# A minibinder against a DUF3450 domain-containing protein

## The starting interface

The starting design was a 64-residue minibinder set against a DUF3450 domain-containing protein from Algimonas. Every structure and binding effect described here was predicted by computation, and none was measured.

Target sequence: MAGPAFAQDGAAPSVDQYKLVLQEISDRRTNLAQRQFYIQQQNEEIASLSTRIAGNSASSASDELLPLVREMVAEIEKVMVSDLPFRIERRFALLDDLRADLQAEEVSVFDVYRRAMQLYSQEVGYGLQVSSYQGLNPIADRQGQRYKACLAEAKSPACDLSKEQKIALENGAEIEDLEEQLYDGNYIHFGRLALLYLERDSSEGYRYNQTTSQWDELSNSELLGLRQNVRIARGESAIGTMTAPIRIGEAGADAS

Starting binder: MKLSDLKKLLEKYTDAEIEIIFDGKTYSLDDDVDATVSVDTLGPFSDDENTINVPKYIITLTKK

Predicted complex (target, then binder):
Amino acid sequence: MAGPAFAQDGAAPSVDQYKLVLQEISDRRTNLAQRQFYIQQQNEEIASLSTRIAGNSASSASDELLPLVREMVAEIEKVMVSDLPFRIERRFALLDDLRADLQAEEVSVFDVYRRAMQLYSQEVGYGLQVSSYQGLNPIADRQGQRYKACLAEAKSPACDLSKEQKIALENGAEIEDLEEQLYDGNYIHFGRLALLYLERDSSEGYRYNQTTSQWDELSNSELLGLRQNVRIARGESAIGTMTAPIRIGEAGADAS
Amino acid sequence: MKLSDLKKLLEKYTDAEIEIIFDGKTYSLDDDVDATVSVDTLGPFSDDENTINVPKYIITLTKK
């Protein structure tokens, strides 16, 4: 087994990583640093607006606070639109509810301020979290193929239909009504650094490519790691180290 | 060194290309390096959001 002694020929991970960081000071920015720099600038703008709002609410004219809340919500939206698309339906539902209340004829200013601060806190927190959730396969052709195969072999042990779903199909239920239950795999995101998806049968896995706005297929070694990450997240395996591929130089933050 | 510290250094960016020099050899981050992120889970994922908090990310650069 390779240990620290083997790393002294130029591969010691912790010492070499520190030296690599120091050497980057004189070189071009990495694309990883560029992505995190853009996100940090957006967060700093939001934090600056939040600080101005907190100062104003302590002295409190409702007329001064409302414009600042509107600015803050607009900046949060910019971050969400340019971000990796994890939990997108849920995140935008919260944003849209708040935006609707901000445009009402009578606005409860302190209520919208509290909710804007909560939304900001949640959005900042995503960068400090690893989270997993079920959802439909993002690859449309794969979703359709698995759906049709399951229909053709509904009694097959390989088709992951519940007894209730099989009975519903035999009784004439629409297949589209069952789709989200048939093919839901697992998304997992490592903060704002990576978004991955594992198919329900674990046969394929994907990473979202922010540069192309498409999902890239994982290699076999990367897929093995994703399977383990999902098992840990489900509590089906002991806690441990989770690893995912990231791409240096992703340009998704380029969108204004 | 925290990622926020590195970000602040790079905010004063130049147009120079970034290269890694290790043991006298020069590597391009775009072409010669694979990258991964790792986290150590210190407890189970939460029941209601299936989430863990992450005190740090470990980023590993490996020569292709």

The binder paired its backbone with two stretches of the target. Binder A35, V37, V39 and T41 hydrogen-bonded to target I246, A244, M242 and G240, respectively, while binder N50, I52 and V54 paired with target S132, V130 and L128. Binder V37, V39 and Y57 gathered around target F190, and binder F45 lay against target V130, I232, A233 and M242. Binder E49 formed a salt bridge with target R90.

Each variant was made from the best design so far and compared with it. Substitutions always refer to binder positions.

## The binder's N-terminal region

The first variant, T to D at position 14, ranked about level with the start and was not kept. The pose shifted, but neither residue made steady contact from this loop, so the added charge had no apparent partner.

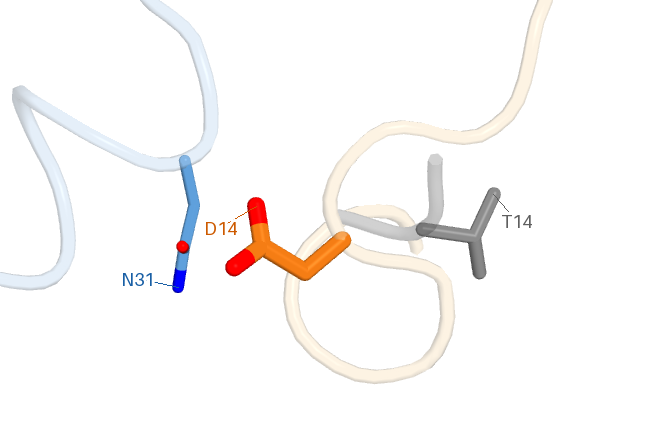
T to D at position 14 near target N31, with the old side chain in gray, the new one in orange and the target's residues in blue. In every panel, a dashed line is a polar contact in that particular model; the text goes by what most predictions agree on, which may be fewer bonds.

Combining E to T at position 17 with I to A at position 21 also left the ranking essentially unchanged. In a shifted pose, T17 grazed target K19, L20, L22 and Q23, whereas E17 had held no contact. Position 21, in the first strand, stayed off the interface. Neither substitution was carried forward.

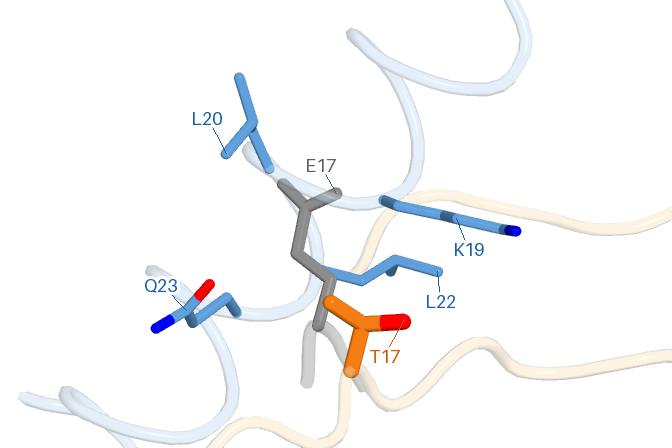
E to T at position 17, with target K19, L20, L22 and Q23.

E to D at position 17, together with F to L at position 22, brought no clear gain or loss. Both loop side chains became smaller and the pose moved, but neither engaged the target before or after. The start remained the best design so far.

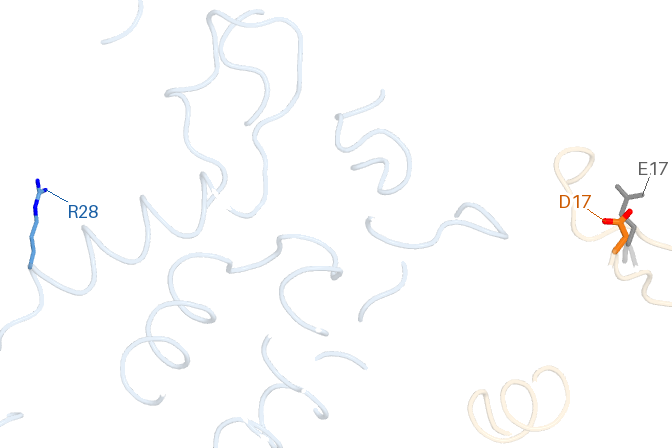
E to D at position 17, with target R28.

The variant with E to D at position 11 and F to R at position 22 ranked about the same and was set aside. Position 11, in the helix, remained out of contact, and R22 only brushed target A5 in a changed pose. Even trading an aromatic ring for a positive charge seemed to matter little here.

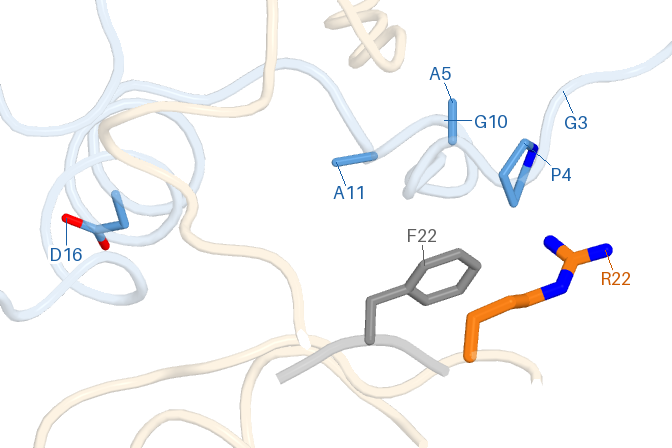
F to R at position 22, with target residues including G3, P4 and A5.

## The paired strands and adjoining loops

I to Y at position 52 produced a large predicted loss and was dropped. In the third strand, I52 had both paired with the backbone of target V130 and rested on its side chain. The variant could not be placed reliably on the target. A plausible reading is that tyrosine was too bulky for a spot that suited a compact, β-branched residue.

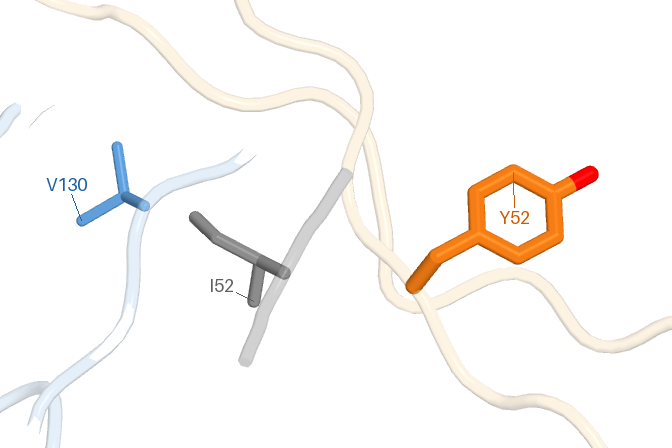
I to Y at position 52, laid onto the earlier pose beside target V130.

With L to G at position 29 and A to L at position 35, the design ranked far lower. Binder L29 had touched target I248 from a loop, while A35 had paired with target I246 and contacted both isoleucines. No convincing binding arrangement emerged. Glycine may have loosened the loop, or leucine may have crowded the strand, but the two effects could not be separated. Both were discarded.

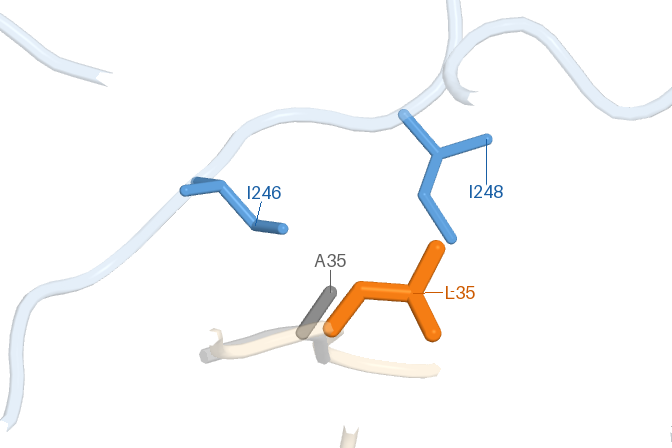
A to L at position 35, laid onto the earlier pose with target I246 and I248.

D to G at position 23, paired with A to P at position 35, made little difference to the ranking and was not retained. Loop position 23 had no contacts either way. Despite a shift in pose, P35 preserved alanine's packing against target I246 and I248 and its backbone hydrogen bond to I246. Proline has no amide hydrogen, so that bond presumably used its carbonyl.

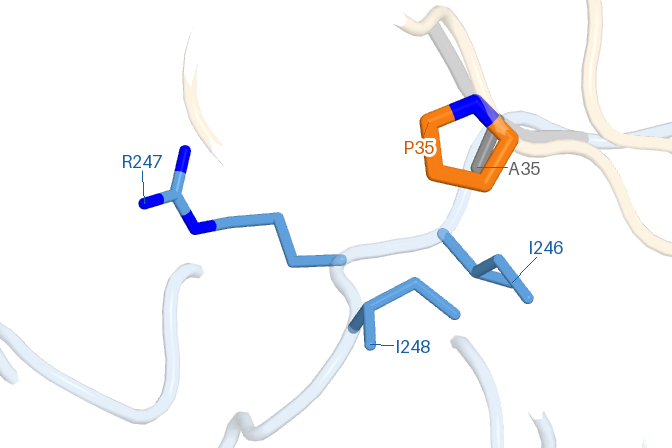
A to P at position 35, with target I246, R247 and I248.

L to F at position 9 and T to V at position 41 together gave a predicted gain, and this variant became the best design so far. The pose shifted, with helix position 9 still making no steady contact. V41 gave up threonine's side-chain hydrogen bond to target G240 but kept the backbone pairing, and its packing spread from target M242 to I232 and I239. Valine has a methyl where threonine has a hydroxyl, which probably suited this hydrophobic patch, although a contribution from F9 could not be excluded.

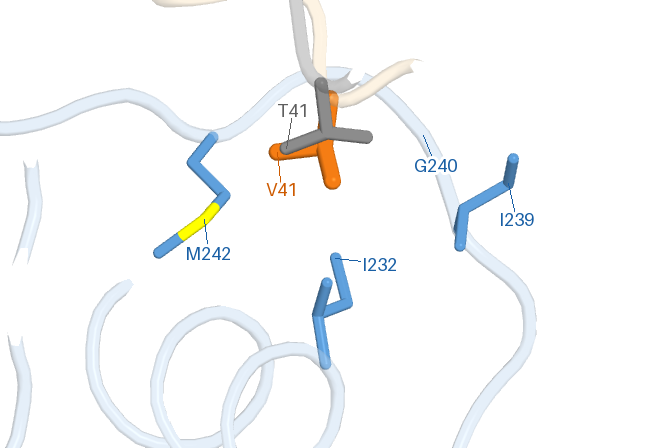
T to V at position 41, with target I232, I239, G240 and M242.

L to E at position 29 ranked higher and was carried forward. L29 had by then been only skimming target I248, and E29 made no steady contact, so the benefit appeared indirect. As the pose moved, binder M1 and F9 settled against target I248, and F9 also reached target L193. Binder A35 lost its packing with target I246 and I248, and binder T36 with target A244. Glutamate may have favored this arrangement by preferring solvent to the hydrophobic surface.

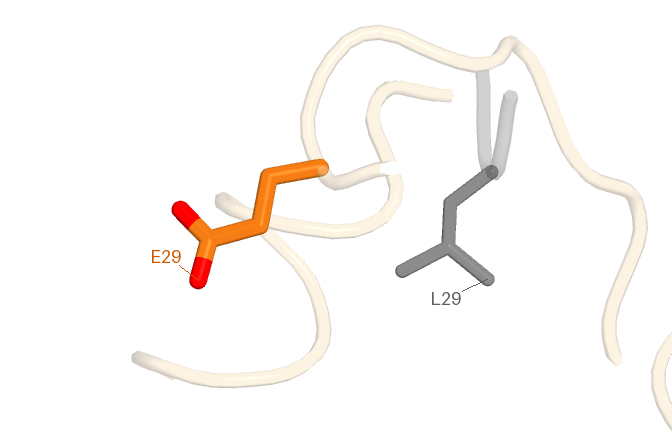
L to E at position 29, with no target residue close enough to be drawn.

## Around target F190, M242 and R192

Y to F at position 57 left the ranking about where it was and was not kept. In the fourth strand, Y57 had hydrogen-bonded to the backbone of target G127, Q129 and G191. F57 lost those bonds and the packing against G127, but stayed on target F190 and L193 and also lay against G191. The hydroxyl therefore looked dispensable.

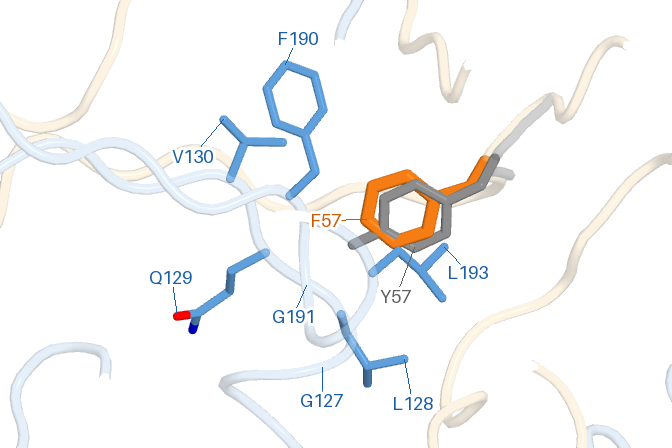
Y to F at position 57, with target residues including G127, Q129, F190, G191 and L193.

A predicted loss followed V to A at position 41 combined with F to L at position 45. A41 retained the backbone bond to target G240 and the contact with M242, but no longer reached I232 or I239. L45 held none of phenylalanine's contacts with target V130, A233 and M242. Binder N50 and I52 also lost contacts with target S132 and V130, respectively. Shrinking both loop residues probably left the patch underfilled, and the pair was dropped.

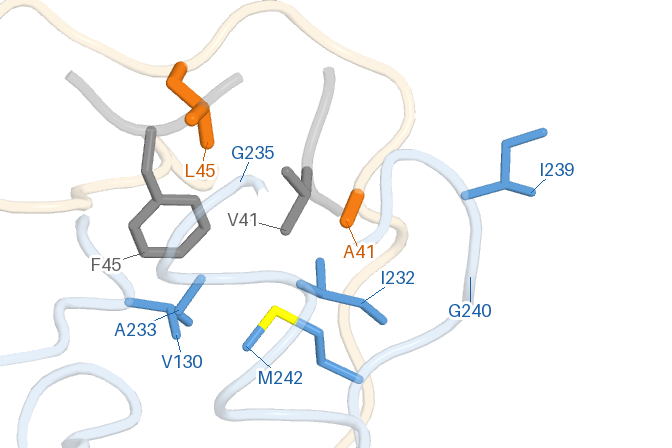
V to A at position 41 and F to L at position 45, with target residues including V130, I232, A233, I239 and M242.

T to D at position 14, tried again on the updated design, was neutral in the ranking and was not adopted. T14 had no steady contact, and D14 came only into glancing contact with target R28 and L32, without forming a salt bridge.

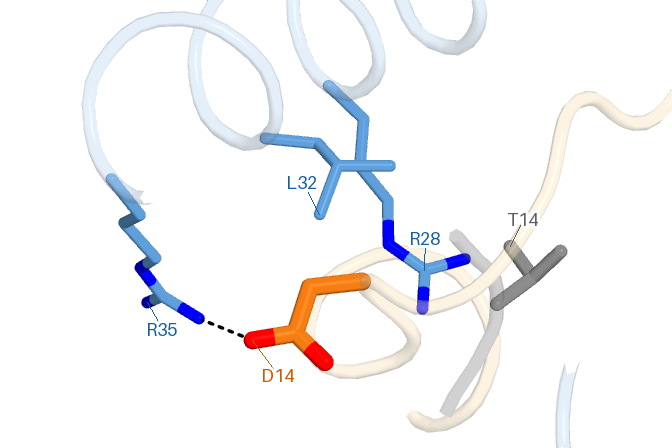
T to D at position 14, with target R28, L32 and R35.

The variant carrying D to E at position 15 and Y to F at position 57 ranked higher and became the best design so far. In its loop, D15 had already come to rest on target V124 and form a salt bridge with target R192. The longer E15 kept both and added packing against target G127, while F57 again shed tyrosine's hydrogen bonds and kept its ring on target F190 and L193. Binder Y13 gained packing and a hydrogen bond at target G127, binder A35 regained its packing on target I246, and binder V54 lost packing with target L128 and Q129. Since F57 alone had been neutral, the gain likely came from E15 or from the combination.

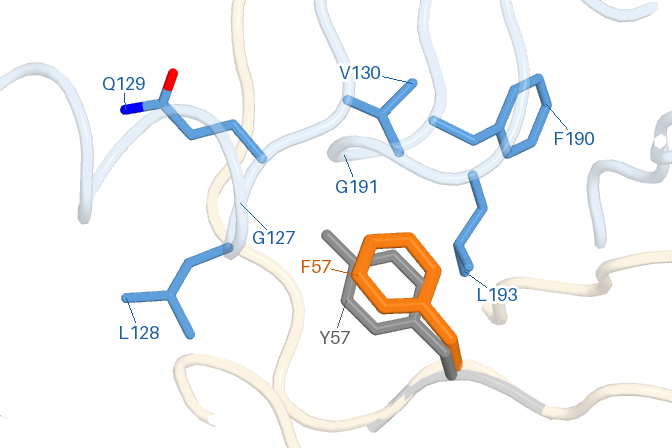
Y to F at position 57, with target residues including G127, F190, G191 and L193.

## The hydrophobic patches and their periphery

M to I at position 1, with F to Y at position 45, ranked far lower and was not kept. Binder M1 had stretched across target I246, R247 and I248, whereas the shorter, branched I1 hardly reached I248. Y45 lost the contacts with target V130, A233 and M242, perhaps because its hydroxyl was hard to accommodate there. Binder V39, V41 and N50 also lost contacts, while binder E15 and V54 picked up some packing. Either substitution could have driven the loss.

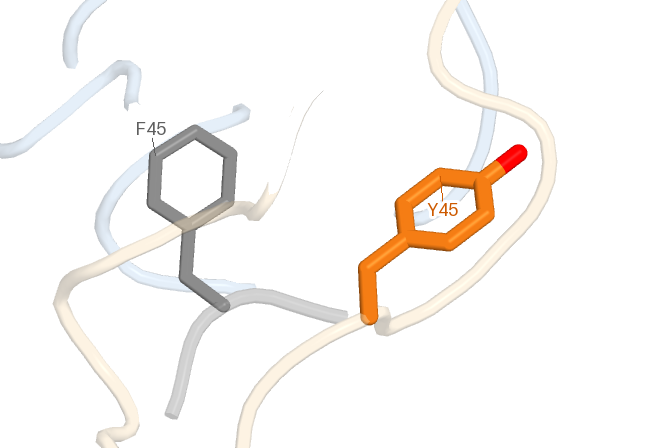
F to Y at position 45, with no target residue close enough to be drawn.

V to M at position 37 brought a predicted loss and was discarded. M37 kept the strand's backbone bond to target A244 and its packing on F190 and I246, but traded side-chain contact with A244 for L193. Binder E15 gained target L128, yet binder Y13 lost its hydrogen bond to target R192, and binder A35 and I59 lost packing with target I246 and L193, respectively. The longer, more flexible side chain may have displaced its neighbors.

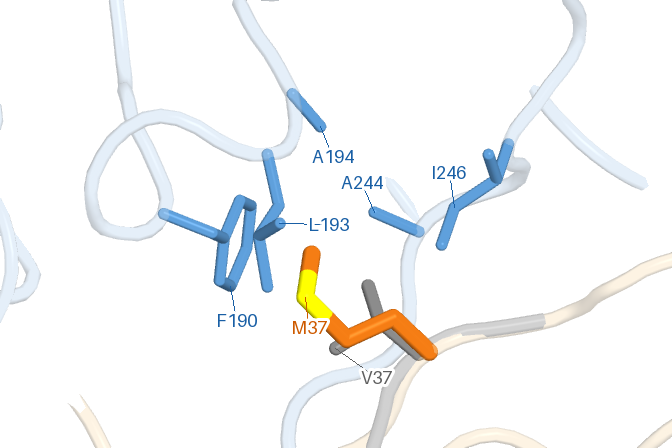
V to M at position 37, with target F190, L193, A194, A244 and I246.

The ranking barely moved with F to Y at position 22, and the best design so far stood. Neither ring made steady contact with the target. Binder F9 gained packing against target R192, to no evident benefit.

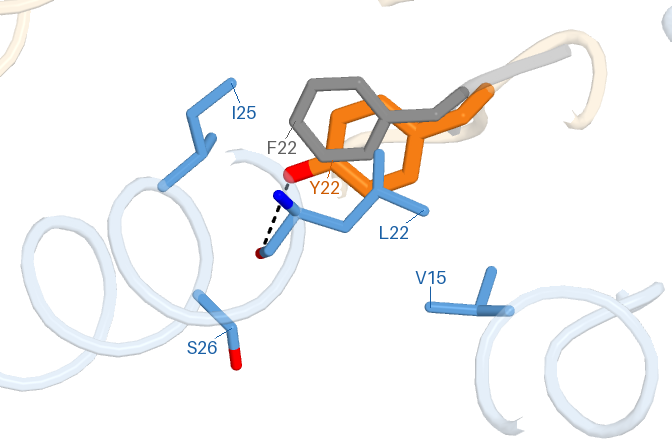
F to Y at position 22, with target V15, L22, I25 and S26.

V to T at position 41, combined with N to V at position 53, ranked lower and was not carried forward. T41 recovered its side-chain hydrogen bond to target G240 but lost I232 and I239. In the third strand, V53 packed against target L128, which N53 had only brushed along with Q129. The result fitted a preference for valine at position 41, though that position was never changed alone.

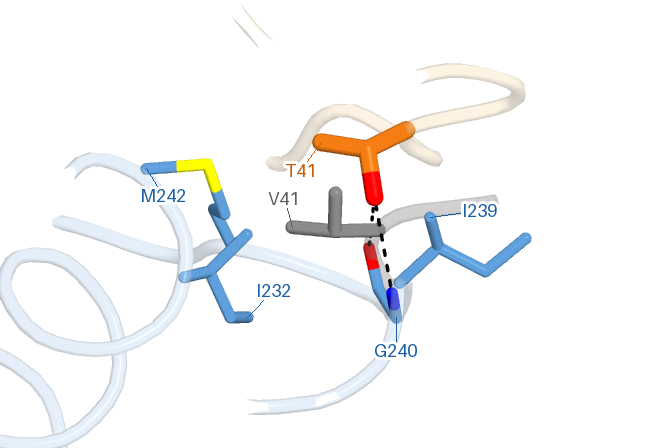
V to T at position 41, with target I232, I239, G240 and M242.

## The overall best design

The best design was the one reached by adding E15 and F57 to the earlier F9, V41 and E29. It ranked far higher than the start, and its interface was predicted with confidence.

Final binder: MKLSDLKKFLEKYTEAEIEIIFDGKTYSEDDDVDATVSVDVLGPFSDDENTINVPKFIITLTKK

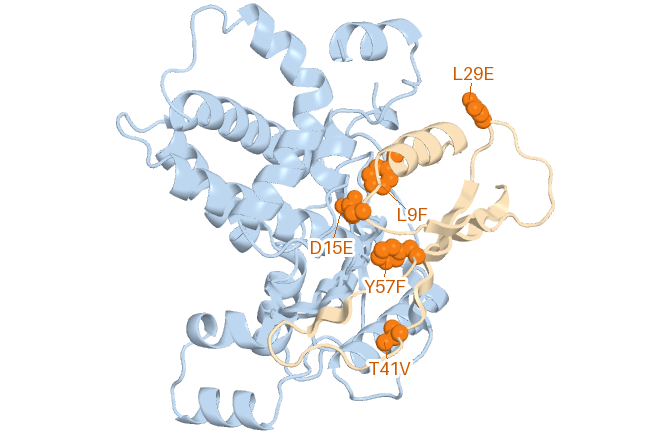
The whole final complex, with the target in pale blue, the binder in pale orange and the side chains that differ from the start as orange spheres.

## What the target wants from a binder

The predictions favored backbone pairing along target G240 to I246 and L128 to S132, supported by compact hydrophobic side chains. Binder V37 and I52 had the most direct evidence, since methionine at 37 and tyrosine at 52 each ranked lower as single substitutions. Position 35 tolerated alanine or proline, while leucine appeared only in a pair that ranked far lower.

Around target I232, I239 and M242, the favored binder residues were V41 and F45. Variants with smaller or hydroxyl-bearing replacements ranked lower, though always with a second substitution present. Near target F190 and L193, binder position 57 did well with an aromatic ring and did not need a hydroxyl. Binder M1 and F9 covered target I248, and glutamate was preferred to leucine at position 29, off the interface.

Acidic binder residues E15 and E49 met target R192 and R90, while binder D5 lay close to the like charge of target D254, an untested possible liability. Substitutions at positions 11, 14, 17 and 21 to 23 offered little. Overall, the predictions favored preserving the strand pairing and filling the hydrophobic patches closely, while avoiding extra bulk at positions 37 and 52 and polar groups at 41 and 45.